Interviewer: The target is mitogen-activated protein kinase from Bdelloidea, and a 68-residue minibinder is the starting point.

Target sequence: MATDANTDQTQWHTVTCNGFNFTLPIRYKDPDHIGQGAFGSVIRATDTKTNKQVAIKKIRNPFPSHEHAKRTYRELKLLIHLNQQDTQIVQIYNVFTPDQHVNQFQTLYFILEYYPYDLHQFIKRNKSITEEHIKLIIYSLFRGLKFMHSAGVIHRDLKPSNIGIDDNCNVAVSFTNSTNECKI

Starting binder: MSEERKKRMKYLFSAVRFFDPDDEDDENGEGGRTRKERLELALEFIEEIMDLIEKGEFEEVLEELAEE

A model of the two together, with the target as the first chain:
Amino acid sequence: MATDANTDQTQWHTVTCNGFNFTLPIRYKDPDHIGQGAFGSVIRATDTKTNKQVAIKKIRNPFPSHEHAKRTYRELKLLIHLNQQDTQIVQIYNVFTPDQHVNQFQTLYFILEYYPYDLHQFIKRNKSITEEHIKLIIYSLFRGLKFMHSAGVIHRDLKPSNIGIDDNCNVAVSFTNSTNECKI
Amino acid sequence: MSEERKKRMKYLFSAVRFFDPDDEDDENGEGGRTRKERLELALEFIEEIMDLIEKGEFEEVLEELAEE
């Protein structure tokens, strides 16, 4: 049932991926489940306004403990602090809730830059990686680290599973599972 | 819980409830907020919730807001 009381004209739909429900603005279509983080599910979707893929992280029962809230706070704070294009850092595009009222608040979504693989999966999947590909990956990682350090952020436990990569060997550092290992 | 805290929680929630940062129906937007400003308000919302959970007050605040 459409609600004409909402004057901003935002329309929402609910999609189910791998048993998890996502209630999203209709601009986000064609979802596919891509992972289960420590504090929520992540899907890929097409943003029809930009024609680009995005990652959508669902944070359920927004904060089941102070520790979960602190991790969410740190993740968002880092993403905002490092929010600049062409930095080799996974960028955040948006944060919102589908919930209508603050007393019903149960769900928070982060809309993030999408990378189809992590570096661990990429190496495992691609047996013919050339030395030139490896040099490009390492160079790009150092550019990302240089940016982080210039912004006053130190990553103390960078892992292949925290590095996103696409089929063109574009890489970006992700903070989804590692914000407790970063110092601002 | 004070009425000031209730108003602040509702205000911060408005920053995350509905927005389309790419909406171009006017260049000032209805709130005049940039994407960065909206993200910063969302961070403040999470911070307020984090503080309430630490104090053990979060569920009480939600119940009080539900009675409004």
């Amino acid at each position: 049932m459409a609600t004409d009381a909402n004057t901003d004209q935002t329309q929402w739909h609910t999609v189910t991926c791998n048993g998890f429900n996502f209630t999203l603005p209709i601009r986000y279509k064609d979802p596919d489940h891509i992972g289960q983080g420590a504090f929520g599910s992540v899907i890929r979707a097409t943003d029809t306004k930009t024609n680009k893929q995005v990652a959508i992280k669902k944070i359920r029962n927004p904060f089941p403990s102070h520790e979960h809230a602190k991790r969410t706070y740190r993740e968002l704070k880092l993403l905002i602090h490092l929010n600049q294009q062409d930095t080799q850092i996974v960028q955040i595009y948006n944060v919102f809730t589908p919930d209508q009222h603050v007393n019903q608040f149960q769900t928070l979504y982060f809309i993030l830059e999408y990378y189809p693989y992590d570096l661990h999966q990429f190496i495992k999947r691609n047996k013919s990686i050339t030395e030139e590909h490896i040099k490009l990956i390492i160079y790009s990682l150092f550019r990302g680290l240089k940016f982080m350090h210039s912004a006053g952020v130190i990553h103390r436990d960078l892992k292949p599973s925290n590095i996103g990569i696409d089929d063109n060997c574009n890489v970006a550092v992700s903070f989804t599972n590692s914000t407790n290992e970063c110092k601002i | 819980m004070s009425e000031e805290r209730k108003k602040r929680m509702k205000y911060l929630f408005s920053a995350v409830r509905f927005f389309d940062p790419d909406d171009e129906d006017d260049e000032n937007g209805e709130g005049g907020r940039t994407r960065k400003e909206r993200l910063e308000l969302a961070l403040e919302f999470i911070e307020e919730i984090m503080d309430l959970i630490e104090k053990g007050e979060f569920e009480e605040v939600l119940e009080e807001l539900a009675e409004e």

Every structure here is a computed model, and every reported effect on binding comes from a computed interface score, not an experiment.

The first trial pairs two mutations, Phe13 to Val and Ala42 to Val. In the starting design, Phe13 on helix 1 lies against the target's Thr97, Gln100, His101, Val102 and Phe105, while Ala42 on helix 2 touches the target's Val95. How do you rate the pair as a modification to the binder's binding?

Designer: Harmful, most likely, and by a wide margin, so the starting design remains the reference. Val13 keeps only Val102 and Phe105 of the target, while Val42 adds Leu76 to Val95. The likely reason is that valine is too small to replace the broad aromatic surface of Phe13, though the trial cannot separate the two mutations.

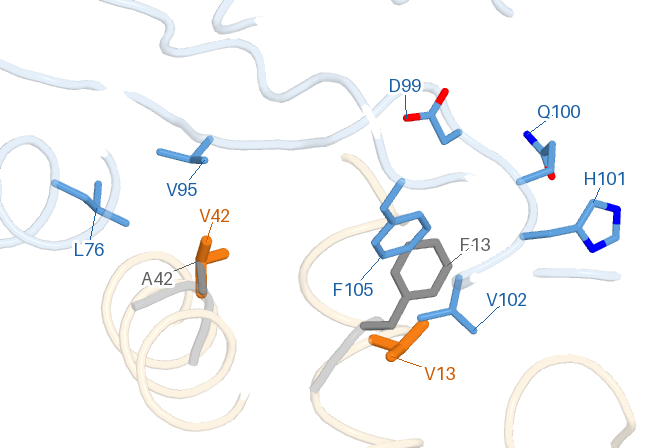
Phe13 to Val and Ala42 to Val, with the old side chains in gray, the new ones in orange and target residues including Val95, Gln100, Val102 and Phe105 in blue. Only one of the repeated predictions is pictured each time, with dashes for its possible hydrogen bonds; the description keeps to bonds found in a majority of the models.

Interviewer: The next trial combines Asp20 to Gln with Arg35 to Trp. Asp20, in the loop after helix 1, forms salt bridges with the target's Arg27 and Lys49. Arg35, on helix 2, makes only slight contact with the target's Tyr93. Might this variant be expected to bind the target more poorly?

Designer: Yes, poorer binding is expected, and the reference is unchanged. Gln20 has no lasting contact with the target, whereas Trp35 now rests firmly against Tyr93. A plausible reading is that the new aromatic contact does not repay the loss of a negative charge facing two positive ones.

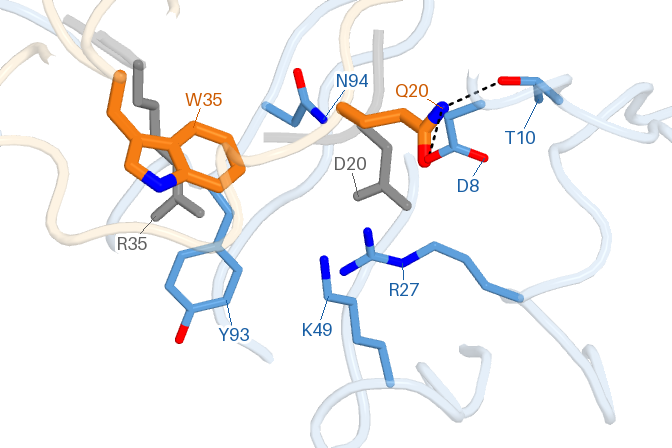
Asp20 to Gln and Arg35 to Trp, shown with the target's Arg27, Lys49 and Tyr93.

Interviewer: Now Phe13 to Ile, together with Arg17 to Ile. Phe13 has the five target neighbors already described. Arg17, one helical turn further along, touches the target's Gln100 and hydrogen-bonds to its backbone. What is the impact on the binding strength of this binder?

Designer: Predicted binding strength decreases, by a large step, and the reference stays. Ile13 touches only Val102. Ile17 gathers Thr97, Gln100, Val102 and Phe105 of the target but cannot make the side-chain hydrogen bond. The extra greasy contacts at 17 evidently don't compensate; the shrinkage at 13 is a likely cause, as with valine there, but the loss of arginine may contribute.

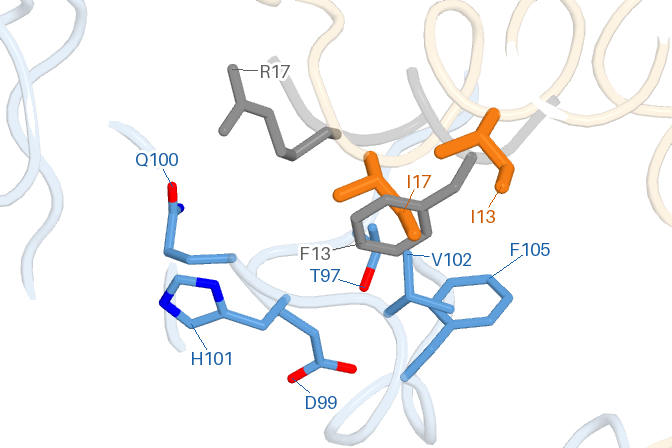
Phe13 to Ile and Arg17 to Ile, shown with the target's Thr97, Gln100, Val102 and Phe105.

Interviewer: Next come Asp20 to Asn and Leu43 to Val. Asp20 holds the same two salt bridges. Leu43, on helix 2, sits among the target's Tyr73, Leu76, Lys77 and Ile80. How do you rate this modification to binding?

Designer: Harmful, most likely, and again strongly so; the reference holds. Asn20 has only a faint contact with the target's Asn94, and Val43 no longer reaches Ile80. Both changes plausibly hurt, one by removing charge and the other by removing hydrophobic bulk, and nothing here tells them apart.

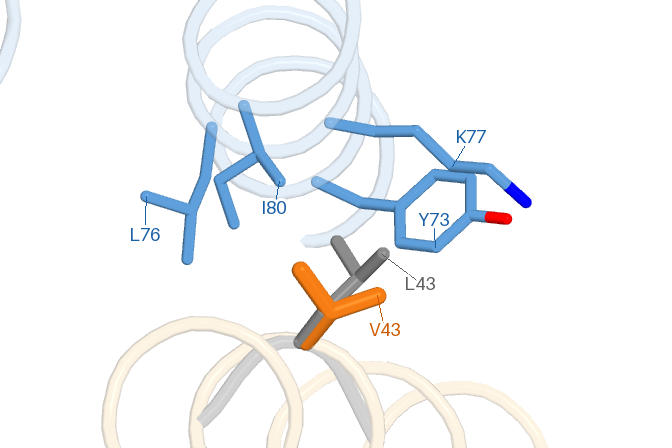
Leu43 to Val, shown with the target's Tyr73, Leu76, Lys77 and Ile80.

Interviewer: This trial has Met50 to Trp and Ala66 to Leu. Met50, on helix 2, covers the target's His66, Ala69, Lys70 and Tyr73. Ala66, on helix 3, touches the target's Asn103. Is the variant expected to bind more poorly?

Designer: Yes, poorer binding is expected, and the reference is retained. Yet Trp50 keeps all four neighbors and adds a hydrogen bond to His66, and Leu66 still meets Asn103. The contacts don't explain the drop. Tryptophan's bulk may fit badly, but that is only a guess.

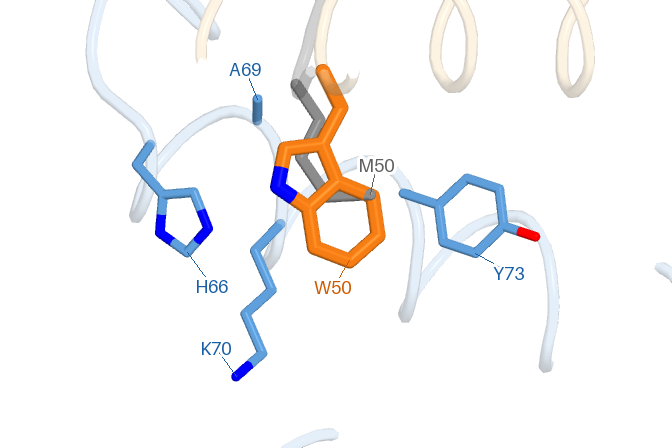
Met50 to Trp, shown with the target's His66, Ala69, Lys70 and Tyr73.

Interviewer: Consider Val16 to Tyr with Phe19 to Tyr. Val16, on helix 1, touches the target's Thr97 and shares a backbone-to-backbone hydrogen bond with it. Phe19, in the following loop, lies on the target's Asn94. What happens to binding strength?

Designer: Predicted binding strength decreases, by a large amount, so the reference does not move. Tyr16 spreads over Val95, Phe96, Thr97 and Leu108 of the target, and its side chain bonds to the backbone of Thr97. Tyr19 makes only weak contact with Thr10 and Asn94. More contact at 16 comes with a worse prediction, perhaps because so large a side chain disturbs the fit nearby.

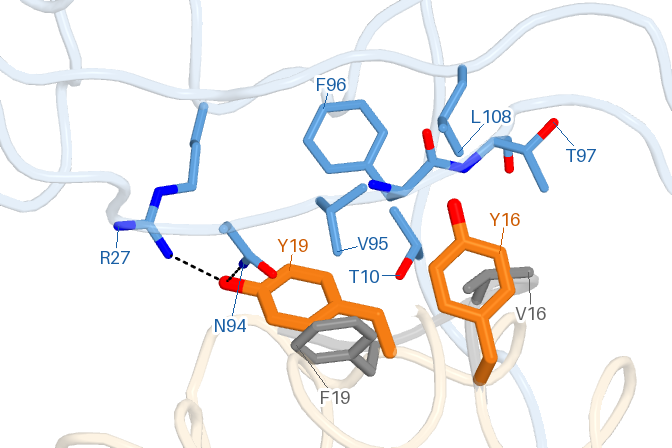
Val16 to Tyr and Phe19 to Tyr, shown with the target's Asn94, Val95, Phe96, Thr97 and Leu108.

Interviewer: Val16 changes again, this time to Asn, alongside Asp22 to Asn. Val16 is still paired with Thr97, and Asp22, in the loop, has slight contact with the target's Arg27 and Lys49. How does this rate?

Designer: Harmful, most likely, and the reference is kept. Asn16 only grazes Val95, Phe96 and Thr97, and the backbone hydrogen bond is gone. Asn22 retains a trace of contact with Lys49. A polar side chain probably suits position 16 less well than valine, though the lost charge at 22 could also matter.

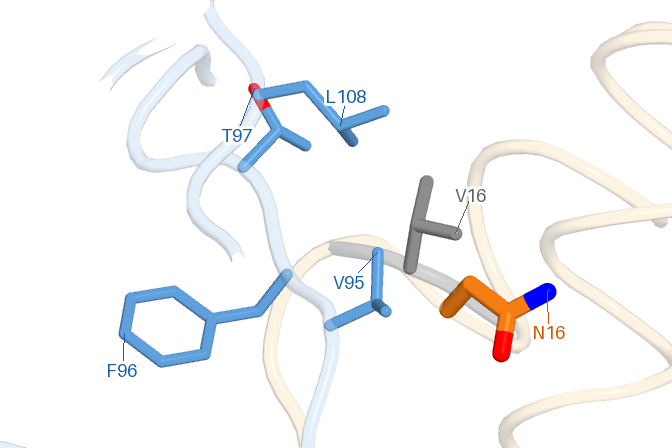
Val16 to Asn, shown with the target's Val95, Phe96, Thr97 and Leu108.

Interviewer: The next pair is Met9 to Leu and Ile46 to Val. Met9, on helix 1, has marginal contact with the target's Val102. Ile46, on helix 2, fits against the target's Phe63, Thr72, Tyr73 and Leu108. Might this bind more poorly?

Designer: No; it should bind better, and this variant becomes the new reference. Leu9 now sits firmly on Val102, while Val46 gives up Leu108 and keeps the other three. The firmer hydrophobic contact at 9 is a reasonable explanation, but the share due to each mutation is unknown.

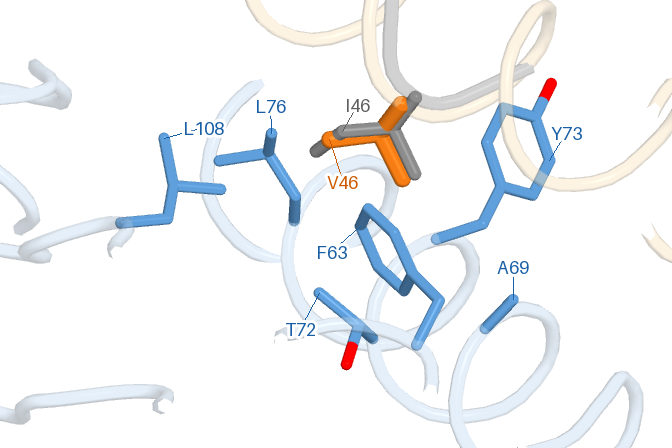
Ile46 to Val, shown with the target's Phe63, Thr72, Tyr73 and Leu108.

Interviewer: Starting from that design, Val16 becomes Ala and Glu54 becomes Trp. Val16 now touches the target's Phe96 and Thr97, and Glu54, on helix 2, lies against the target's His66. What is the impact on binding strength?

Designer: Predicted binding strength decreases, and the reference stays with Leu9 and Val46. Ala16 has the backbone hydrogen bond to Thr97 but no notable side-chain contact, and Trp54 still meets His66. Alanine probably offers too little hydrophobic surface at 16, although Trp54 may share the blame.

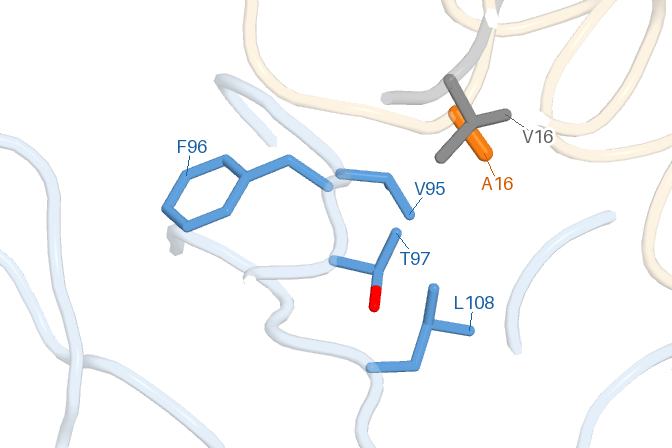
Val16 to Ala, shown with the target's Val95, Phe96, Thr97 and Leu108.

Interviewer: Now Leu9 to Phe and Arg35 to Gln. Leu9 rests on the target's Val102; Arg35 touches the target's Tyr93 and hydrogen-bonds to its backbone. How does the pair rate?

Designer: Neutral, most likely, so the reference is not replaced. Phe9 still covers Val102, and Gln35 keeps the hydrogen bond to Tyr93's backbone while losing the broader contact. The main interactions survive, which fits the small predicted effect.

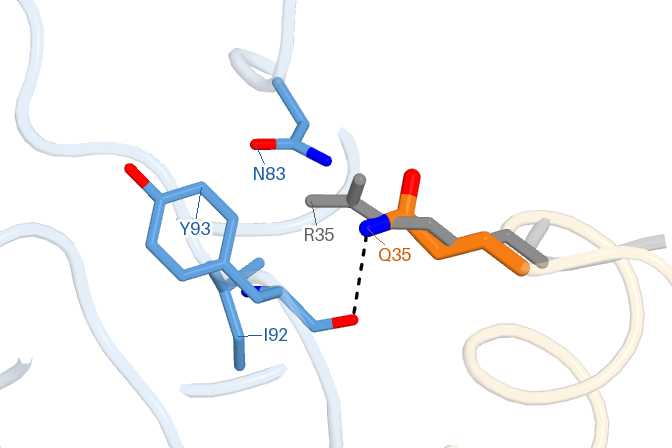
Arg35 to Gln, shown with the target's Asn83, Ile92 and Tyr93.

Interviewer: Two helix 2 mutations follow, Ala42 to Gly and Val46 to Met. Ala42 touches the target's Val95, and Val46 contacts Phe63, Thr72 and Tyr73. Is poorer binding expected?

Designer: Yes, poorer binding is expected, and the reference stands. Gly42 has only slight contact with Leu76 and Val95, while Met46 keeps all three of its neighbors. Losing alanine's methyl group, in a helix that glycine tends to loosen, is the likelier cause, but Met46 isn't cleared.

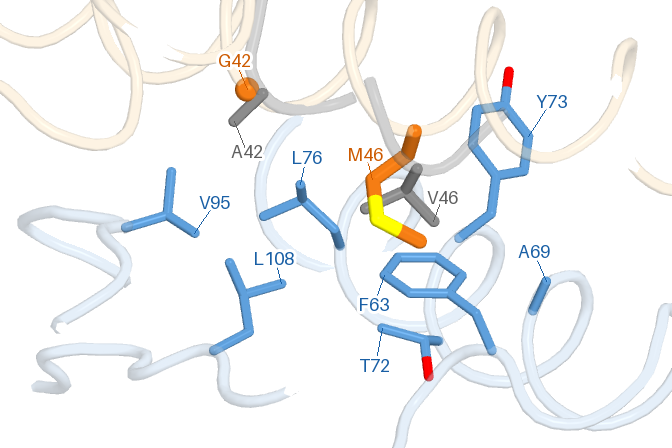
Ala42 to Gly and Val46 to Met, shown with the target's Phe63, Thr72, Tyr73 and Val95.

Interviewer: What about Asp23 to Lys with Glu47 to Ser? Asp23, in the loop, is only loosely near the target's Lys49, and Glu47, on helix 2, touches the target's Tyr73. What becomes of binding strength?

Designer: Predicted binding strength is essentially unaffected, and the reference carries on. Lys23 has no lasting contact with the target, and Ser47 still touches Tyr73. Little was gained or lost at either site, which probably explains the result.

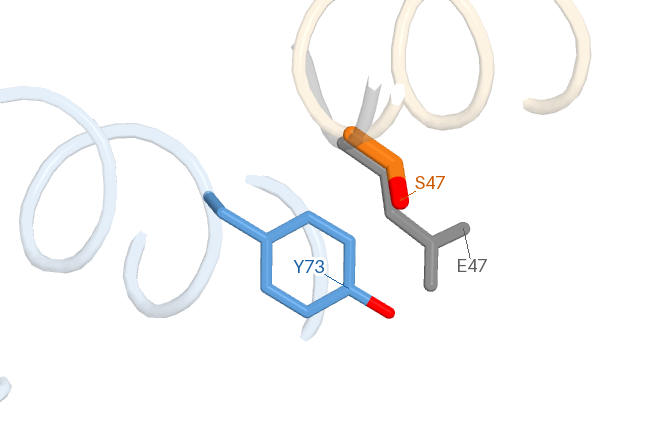
Glu47 to Ser, shown with the target's Tyr73.

Interviewer: Leu43 to Tyr comes with Glu47 to Gln. Leu43 occupies its site among the target's Tyr73, Leu76, Lys77 and Ile80, and Glu47 again touches Tyr73. How do you rate it?

Designer: Harmful, most likely, and the reference is unchanged. Tyr43 gains a hydrogen bond to Tyr73 but loses Leu76; Gln47 keeps its contact. A bulkier, partly polar side chain seems a poorer match for this largely hydrophobic site than leucine.

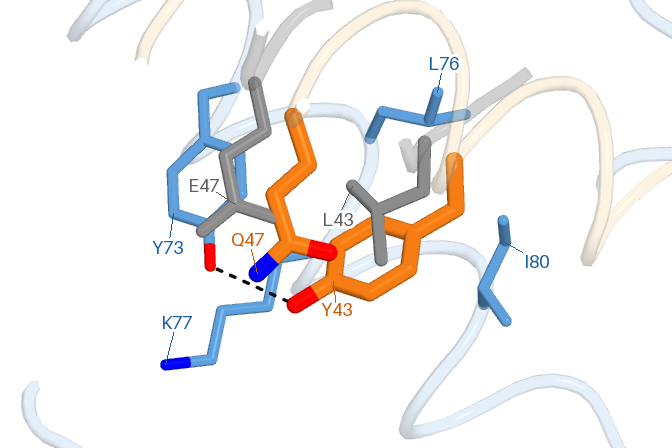
Leu43 to Tyr and Glu47 to Gln, shown with the target's Tyr73, Leu76, Lys77 and Ile80.

Interviewer: The next trial joins Phe19 to Ala with Met50 to Glu. In the current reference, Phe19 has no lasting contact with the target, while Met50 covers His66, Ala69, Lys70 and Tyr73. Might the variant bind more poorly?

Designer: No; it should bind better, and it becomes the new reference. Ala19 settles against Trp12, Pro25 and Phe96 of the target. Glu50 hydrogen-bonds to His66 and keeps Ala69 and Lys70, though not Tyr73. An acidic group near Lys70 is plausibly favorable, but the benefit can't be divided between the two mutations.

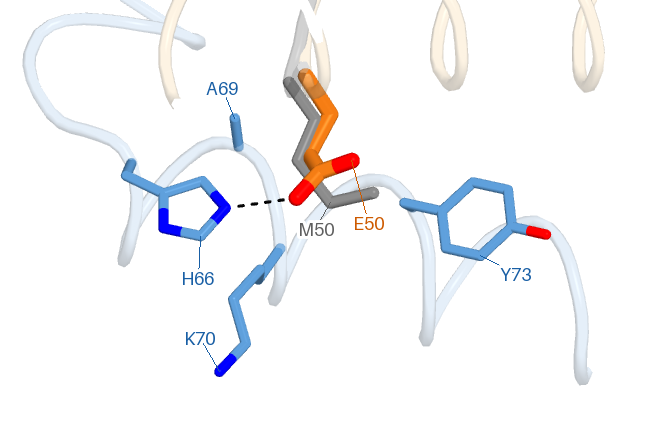
Met50 to Glu, shown with the target's His66, Ala69, Lys70 and Tyr73.

Interviewer: On that design, Phe18 becomes Arg and Ile53 becomes Tyr. Phe18, in the loop, lightly brushes the target's Asp8, Asn94 and Phe96. Ile53, on helix 2, sits on Phe63 and His66. What does this do to binding strength?

Designer: Predicted binding strength decreases, so the reference is kept. Tyr53 adds Ser65 and a hydrogen bond to Phe63's backbone, while Arg18 touches Asp8 and Thr10 only lightly. Nearby, however, Arg17, Asp20 and Pro21 each lose a contact with the target, and that disruption may outweigh the gains at 53.

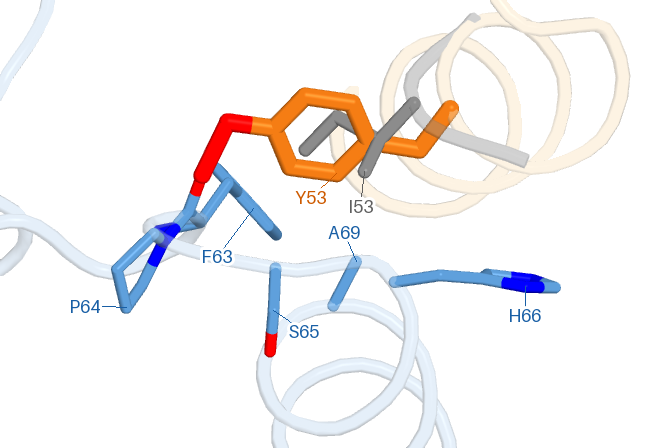
Ile53 to Tyr, shown with the target's Phe63, Ser65 and His66.

Interviewer: That was the last trial. Which design is the overall best?

Designer: The one carrying Met9 to Leu, Phe19 to Ala, Ile46 to Val and Met50 to Glu, which is predicted to bind better than the starting design.

Best design: MSEERKKRLKYLFSAVRFADPDDEDDENGEGGRTRKERLELALEFVEEIEDLIEKGEFEEVLEELAEE

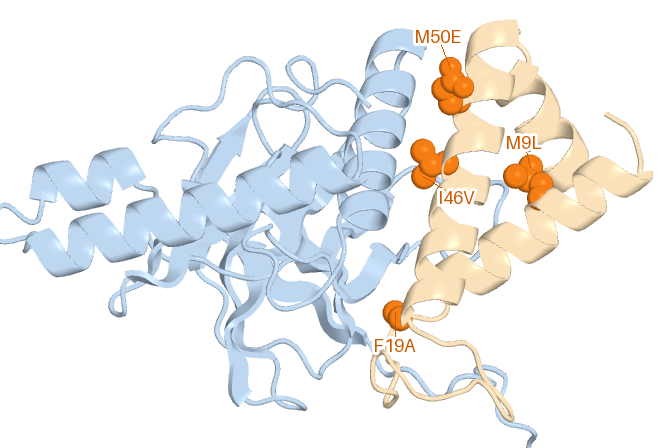
The whole complex, with the target in pale blue, the binder in pale orange and the four side chains that differ from the start as orange spheres.

Interviewer: What does this target want from a binder, then?

Designer: Since mutations always came in pairs, these are leanings, not proofs. On helix 1, the predictions favor a large aromatic at 13, against Val102 and Phe105; valine and isoleucine there both accompany large losses. They favor valine at 16, beside Thr97, over tyrosine, asparagine or alanine. Position 9 wants a hydrophobic side chain on Val102, with leucine and phenylalanine looking interchangeable. Arginine at 17 seems worth keeping for its hydrogen bonds to the target's backbone.

In the loop, they favor aspartate at 20, facing Arg27 and Lys49, since neither neutral amide fares well. Small alanine at 19 looks better than a bulky aromatic.

Interviewer: And helix 2?

Designer: Leucine at 43 suits the site formed by Tyr73, Leu76, Lys77 and Ile80 better than valine or tyrosine. Alanine at 42 looks preferable to glycine or valine, and valine is a sound choice at 46. Glutamate at 50, near His66 and Lys70, appears in the best design, whereas tryptophan there goes with a loss. Positions 35 and 47 look more tolerant, at least toward glutamine at 35 and serine at 47.

What to avoid is trimming the hydrophobic anchors, neutralizing Asp20, or assuming that a larger side chain with more contacts must help: Tyr16, Trp50 and Tyr53 all gain interactions in variants predicted to bind worse.